# Editing a nanobody against a Dabb family protein

The target was a Dabb family protein from Myxococcia, possibly a single domain of it.

Target sequence: MLRHVAMFRLKPDAPEGTWERLARGLDRLAREIPEVTAYTHGRDLGLREGNFDLAVVADFEDPEAFAAYVGHPEHQAFLRDLLLPVVEERVSIQFALPDPS

Starting nanobody, numbered sequentially along the chain: QVQLQESGGGLVQPGGSLRLSCSASGSLSDFDFMGWYRQALGKQRELVANIIDPRTVYYIDSVKGRFTISRDNAKNMVYLQMNSLKPEDTAVYFCNAFNPFFDGPDGPADYWGQGTQVTVSS

All structures and binding effects here are model predictions, and experiments might show something different.

## The CDR3 loop

Round 1 made the CDR3 edit F101N in the starting design, the first template. As a result, predicted affinity was lost. The phenylalanine had rested against target F8, L79, L83, L84 and R90, whereas asparagine made no lasting contact. Binder P100 also let go of target L79 and L84, although binder F102 picked up L84 and V87. A small amide was probably a poor substitute for a ring on this largely hydrophobic patch.

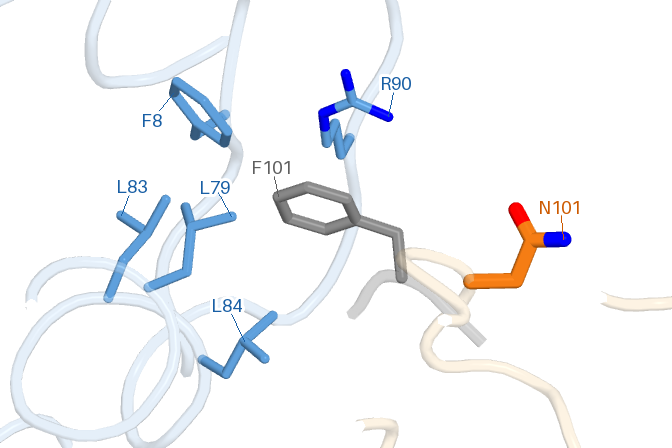
F101N, with the old side chain in gray, the new one in orange, and target F8, L79, L83, L84 and R90 in blue. Throughout, dashed lines are the polar contacts of just the one model drawn; only those that persist from model to model count as bonds in the text.

Round 2 tried P100S, and the computed outcome was a loss of binding. Proline had leaned on target L79 and L84; serine hydrogen-bonded to target R90 instead. Binder D32 gained a salt bridge to R90, and binder F33 and F98 added contacts, but F101 came away from target F8, L84 and R90. The gains apparently did not pay for the lost packing. The template stayed unchanged.

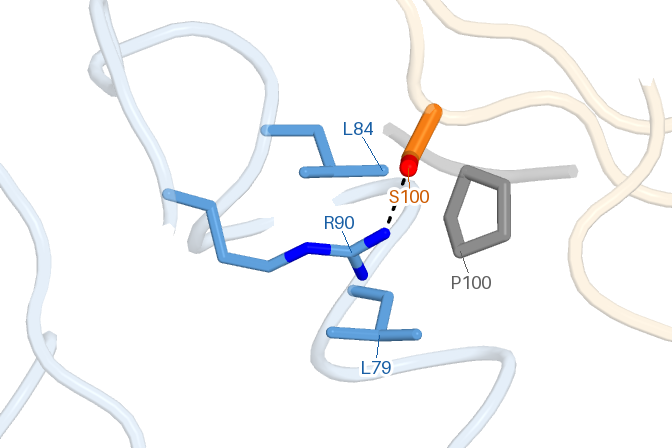
P100S with target L79, L84 and R90.

## CDR2 and the surrounding face

In round 3, the CDR2 edit Y58V was expected to weaken binding greatly. Tyrosine had lain across E64, A67 and A68 on a target helix, and with valine the binder could not be placed reliably. Alanines leave a flat surface that a ring can cover, and short, branched valine probably could not span it.

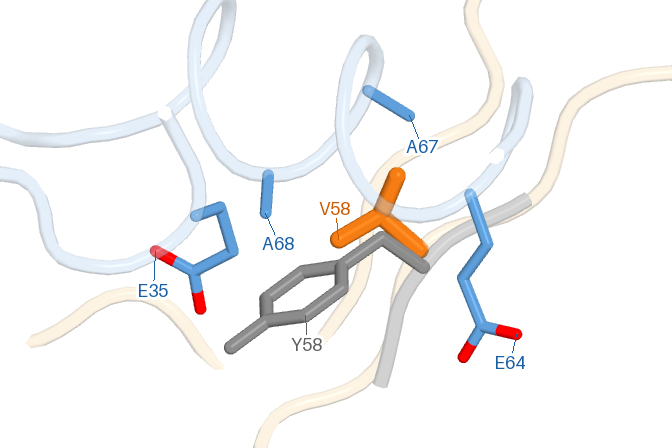
Y58V laid onto the template's pose, with target E35, E64, A67 and A68.

Round 4 combined I52S and F101Y, which together appeared to disfavor predicted binding. Isoleucine had nestled against target F66, A67 and V70, while serine only grazed G71. Tyrosine at 101 kept just the contact with target R90. The binder shifted, and its framework residue Y37 lost hydrogen bonds to target Q76 and the G71 backbone, though binder N50 found Q76. Both edits added polarity at hydrophobic contacts, and either could have been responsible.

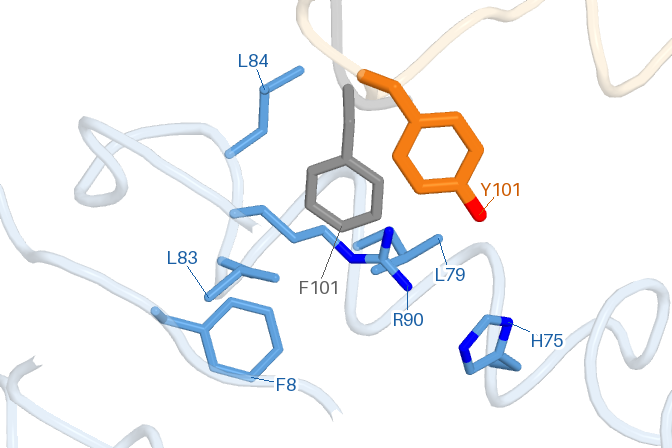
F101Y with target F8, H75, L79, L83, L84 and R90.

Round 5 paired Y59F with F101L. Computationally, this binder compared very unfavorably with the template. Y59 had only brushed target E64, whereas F101 had covered the patch around target L79, and the variant had no dependable binding position. Leucine kept the hydrophobic character but gave up the flat ring, a plausible cost that could not be separated from the effect of Y59F.

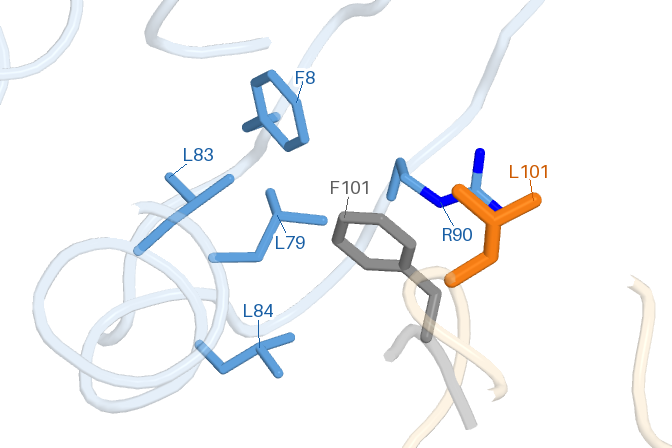
F101L laid onto the template's pose, with target F8, L79, L83, L84 and R90.

Carrying Y58W and F101M in round 6, the binder was predicted to bind worse than the template. It sat differently, with tryptophan against target H72 and P73 instead of E64, A67 and A68, and methionine retaining only R90. Binder F33, Y37 and L47 all left target G71, with F33 moving to Q76 and L79 and Y37 to R80. The larger ring may have suited the original site poorly, though either edit could have driven the move.

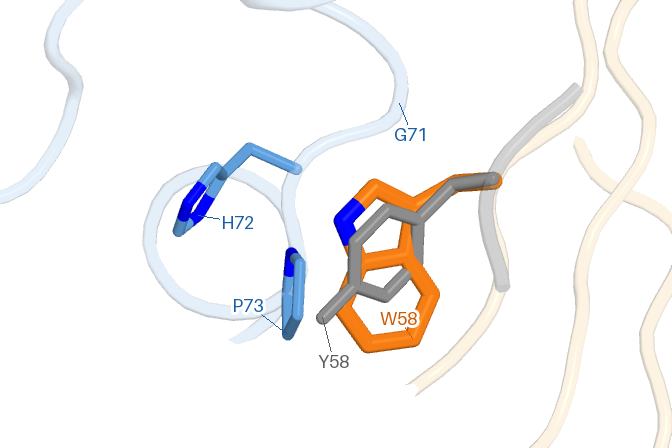
Y58W with target G71, H72 and P73, the template laid onto the new pose.

Round 7 introduced N50K in CDR2, and as a result much predicted affinity was lost. Asparagine had sat against target A67 and hydrogen-bonded to its backbone. With lysine, no trustworthy arrangement emerged. A compact amide can satisfy a backbone group in close quarters, where a long, charged chain probably had too little room.

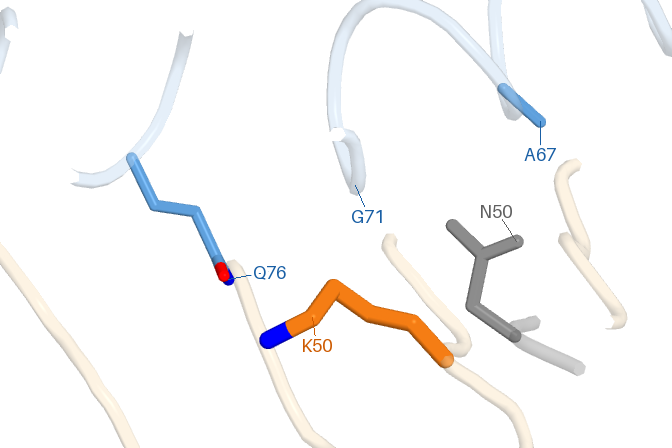
N50K with target A67, G71 and Q76.

Round 8 made F33K in CDR1 and D110R in CDR3, and the modelled outcome was a large loss of binding. F33 had covered target V70 and G71, and D110 had formed a salt bridge with target R80. The variant's placement was uncertain. One edit put charge on a nonpolar contact and the other would have set arginine against arginine, so either might have sufficed.

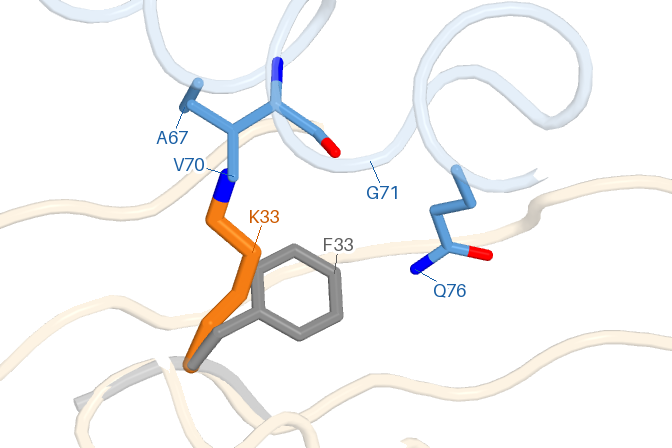
F33K laid onto the template's pose, with target A67, V70, G71 and Q76.

In round 9, Y58D was expected to weaken binding severely. The ring's contacts with target E64, A67 and A68 gave way to a complex too uncertain to interpret. Like valine, aspartate offered little surface to cover the helix, and its charge may also have been unwelcome near target E64 and E35.

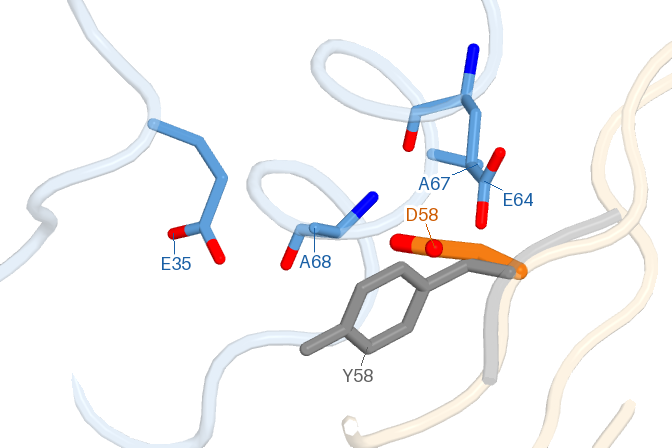
Y58D laid onto the template's pose, with target E35, E64, A67 and A68.

Round 10 tested Y58N, which on its own appeared to disfavor predicted binding strongly. Again no credible pose replaced the one with tyrosine on the target helix. Asparagine is neutral and about the size of aspartate, so repulsion alone could not account for the results here. Loss of the tyrosine ring was the likelier common cause.

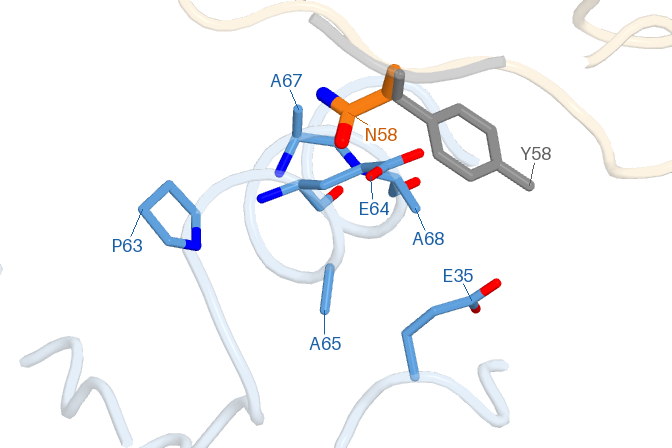
Y58N laid onto the template's pose, with target E35, P63, E64, A65, A67 and A68.

## CDR3 and the surface around target L79 and R90

In round 11, the binder carrying the CDR3 edit F98R compared very unfavorably with the template in the computation. Phenylalanine had pressed against target Q76 and L79, and the arginine variant found no convincing position. The edit probably removed useful nonpolar packing while bringing positive charge near target R80.

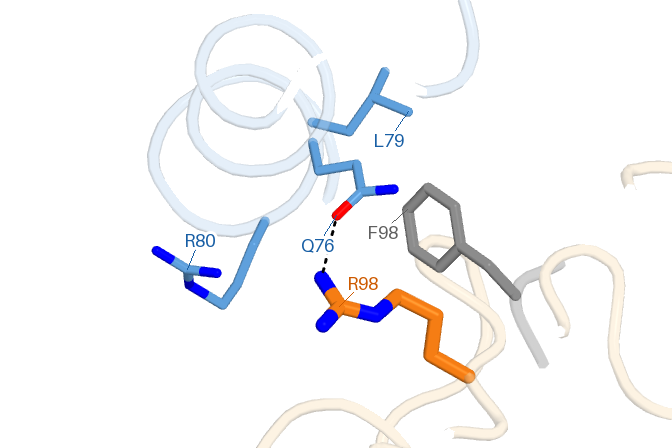
F98R with target Q76, L79 and R80.

Carrying F101M alone in round 12, the binder was predicted to bind far worse than the template. The ring's contacts around target F8 and L79 were replaced by no well-defined pose, suggesting that a flexible hydrophobic chain could not stand in for phenylalanine. The same edit had fared less badly alongside Y58W, but that variant sat differently, so the effects evidently did not simply add.

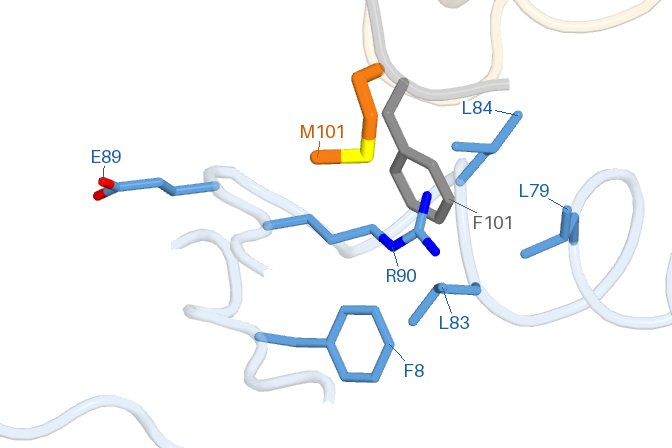
F101M with target F8, L79, L83, L84, E89 and R90.

Round 13 joined Y58E and F98N, and as a result predicted affinity fell sharply. The rings had contacted separate areas, Y58 around target A67 and F98 at target Q76 and L79, and without them the binder could not be docked with any certainty. This matched earlier replacements at both positions, without showing which edit cost more. The starting design remained the template.

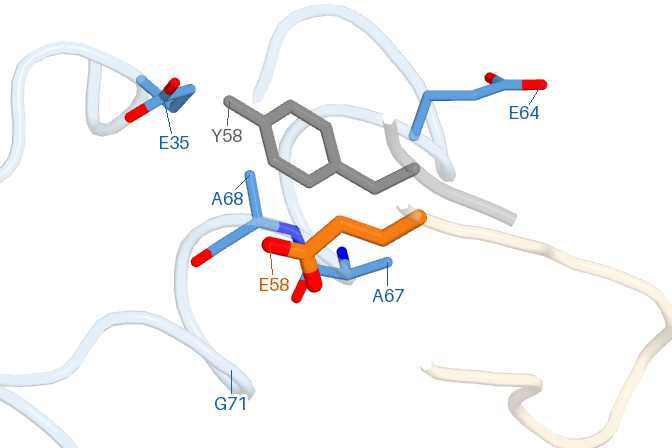
Y58E with target E35, E64, A67, A68 and G71.

Round 14 made P100D and D106E in CDR3, and the computed outcome was a gain in binding. Aspartate at 100 traded proline's contacts with target L79 and L84 for a salt bridge to target R90. Binder F98 reached target L84, while binder P108 left it and F101 left both L84 and F8. Position 106 had no lasting contact before or after. The salt bridge was the likelier explanation, perhaps repaying lost packing as serine's hydrogen bond had not, but neither edit was tested alone. Both entered the template.

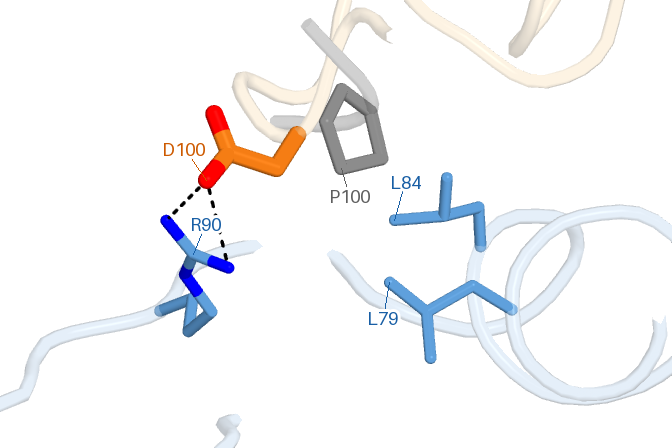
P100D with target L79, L84 and R90.

In round 15, D100E was expected to weaken binding greatly relative to the new template. Glutamate kept the salt bridge to target R90 and also lay against that side chain, but binder F98 lost target Q76. The contacts explained little of so large a drop. The extra methylene may have displaced the loop, suggesting that reach mattered as well as charge. Aspartate was kept.

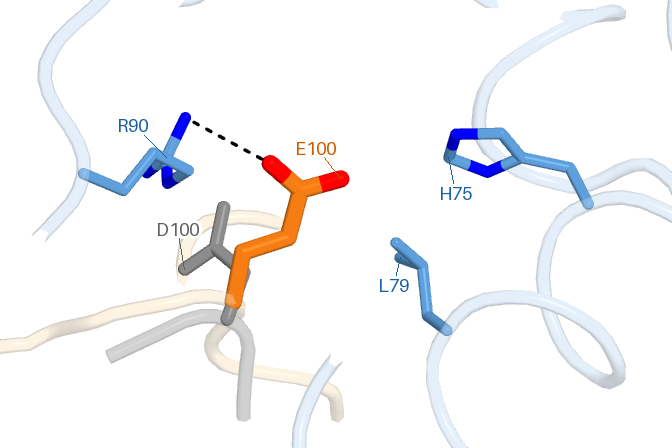
D100E with target H75, L79 and R90.

## The rim of the interface

Round 16 combined the CDR3 edits F102A and G104H, which together appeared to disfavor predicted binding heavily. In this template F102 had rested on target L84 and V87, whereas alanine only skimmed V87 and E88. Position 104 made no persistent contact with either side chain. Lost hydrophobic cover was one possible cause, and another was the removal of a glycine that may have helped the loop turn. Neither edit was kept.

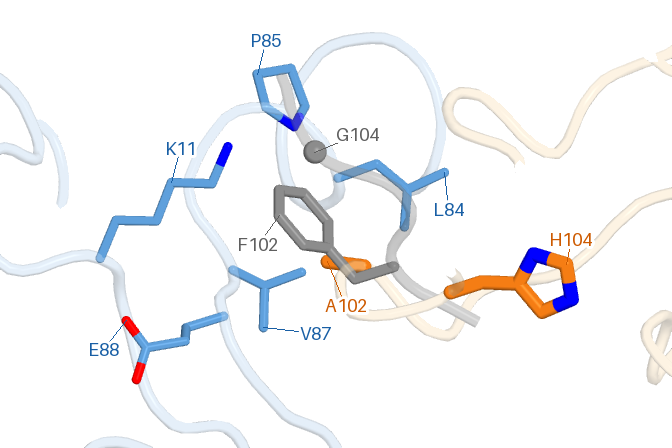
F102A and G104H with target K11, L84, P85, V87 and E88.

Round 17 made the CDR2 edit V57I, and computationally this binder compared favorably with the template. Valine and isoleucine alike made only glancing contact with target E64 and A67, so the contacts did not explain the gain. The extra carbon might have steadied the binder next to Y58. V57I joined the template.

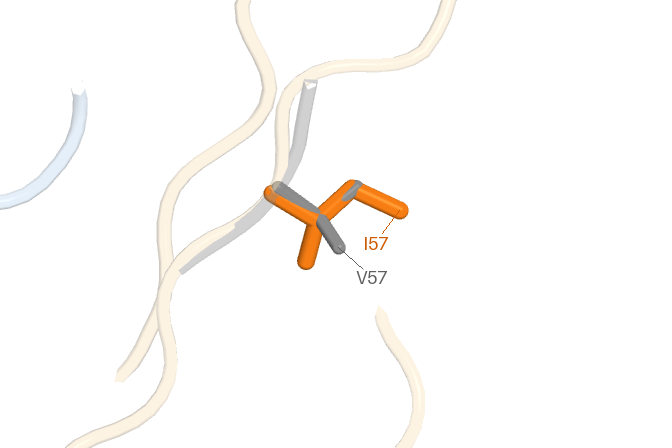
V57I, with no target residue close enough to be drawn.

Carrying F102W in round 18, the binder was predicted to bind worse than the template. F102 had by then only lightly touched target L84, and tryptophan held no regular contact. The bigger ring evidently found no extra surface, although so faint a lost contact hardly explained the result. Phenylalanine stayed.

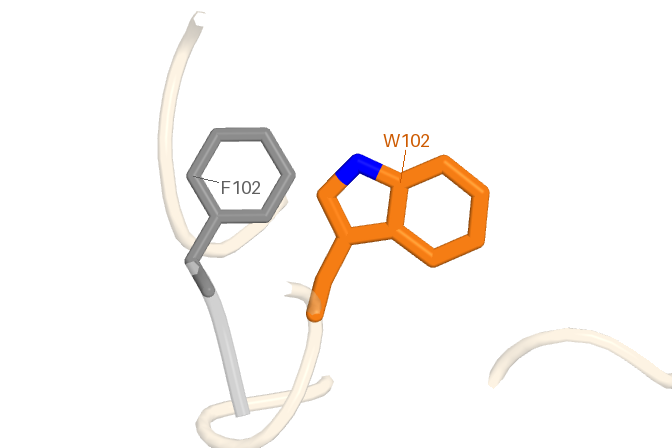
F102W, with no target residue close enough to be drawn.

## What the target wants from a binder

The best design carried V57I, P100D and D106E. It was predicted to bind far better than the start, with moderate confidence in its interface.

Final sequence: QVQLQESGGGLVQPGGSLRLSCSASGSLSDFDFMGWYRQALGKQRELVANIIDPRTIYYIDSVKGRFTISRDNAKNMVYLQMNSLKPEDTAVYFCNAFNDFFDGPEGPADYWGQGTQVTVSS

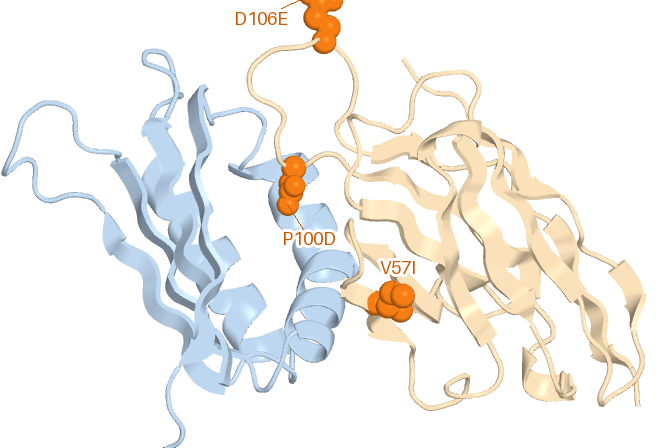
The final complex, with the target in pale blue, the binder in pale orange and the side chains that differ from the start as orange spheres.

Along the target's helical stretch from P63 to G71, the predictions favored close, mostly nonpolar cover: the binder's tyrosine at 58 over E64, A67 and A68, and compact N50 bonded to the A67 backbone. Binder I52 and F33 covered the area around target V70, though they were changed only in pairs. Unedited contacts completed the face, with binder Y37 bonded to target G71 and Q76, L47 against target G71, T56 against target P63, and binder K64 paired with target E64. Isoleucine was preferred to valine at binder position 57, for unclear reasons.

Opposite CDR3, the predictions favored phenylalanine at 98 against target Q76, L79 and L84, with acidic partners for the target's arginines: D110 for R80 and the short side chain of D100 for R90. Binder N96 added a hydrogen bond to target Q76. Phenylalanine also fared best at 101 and 102, although neither was a main contact in the final complex, and 101 was varied only in the starting design.

The predictions argued against small or polar replacements for these rings, against positive charge at binder positions 50 and 98, and against assuming that a similar side chain will serve, since glutamate at 100, methionine at 101 and tryptophan at 102 each lowered modelled binding.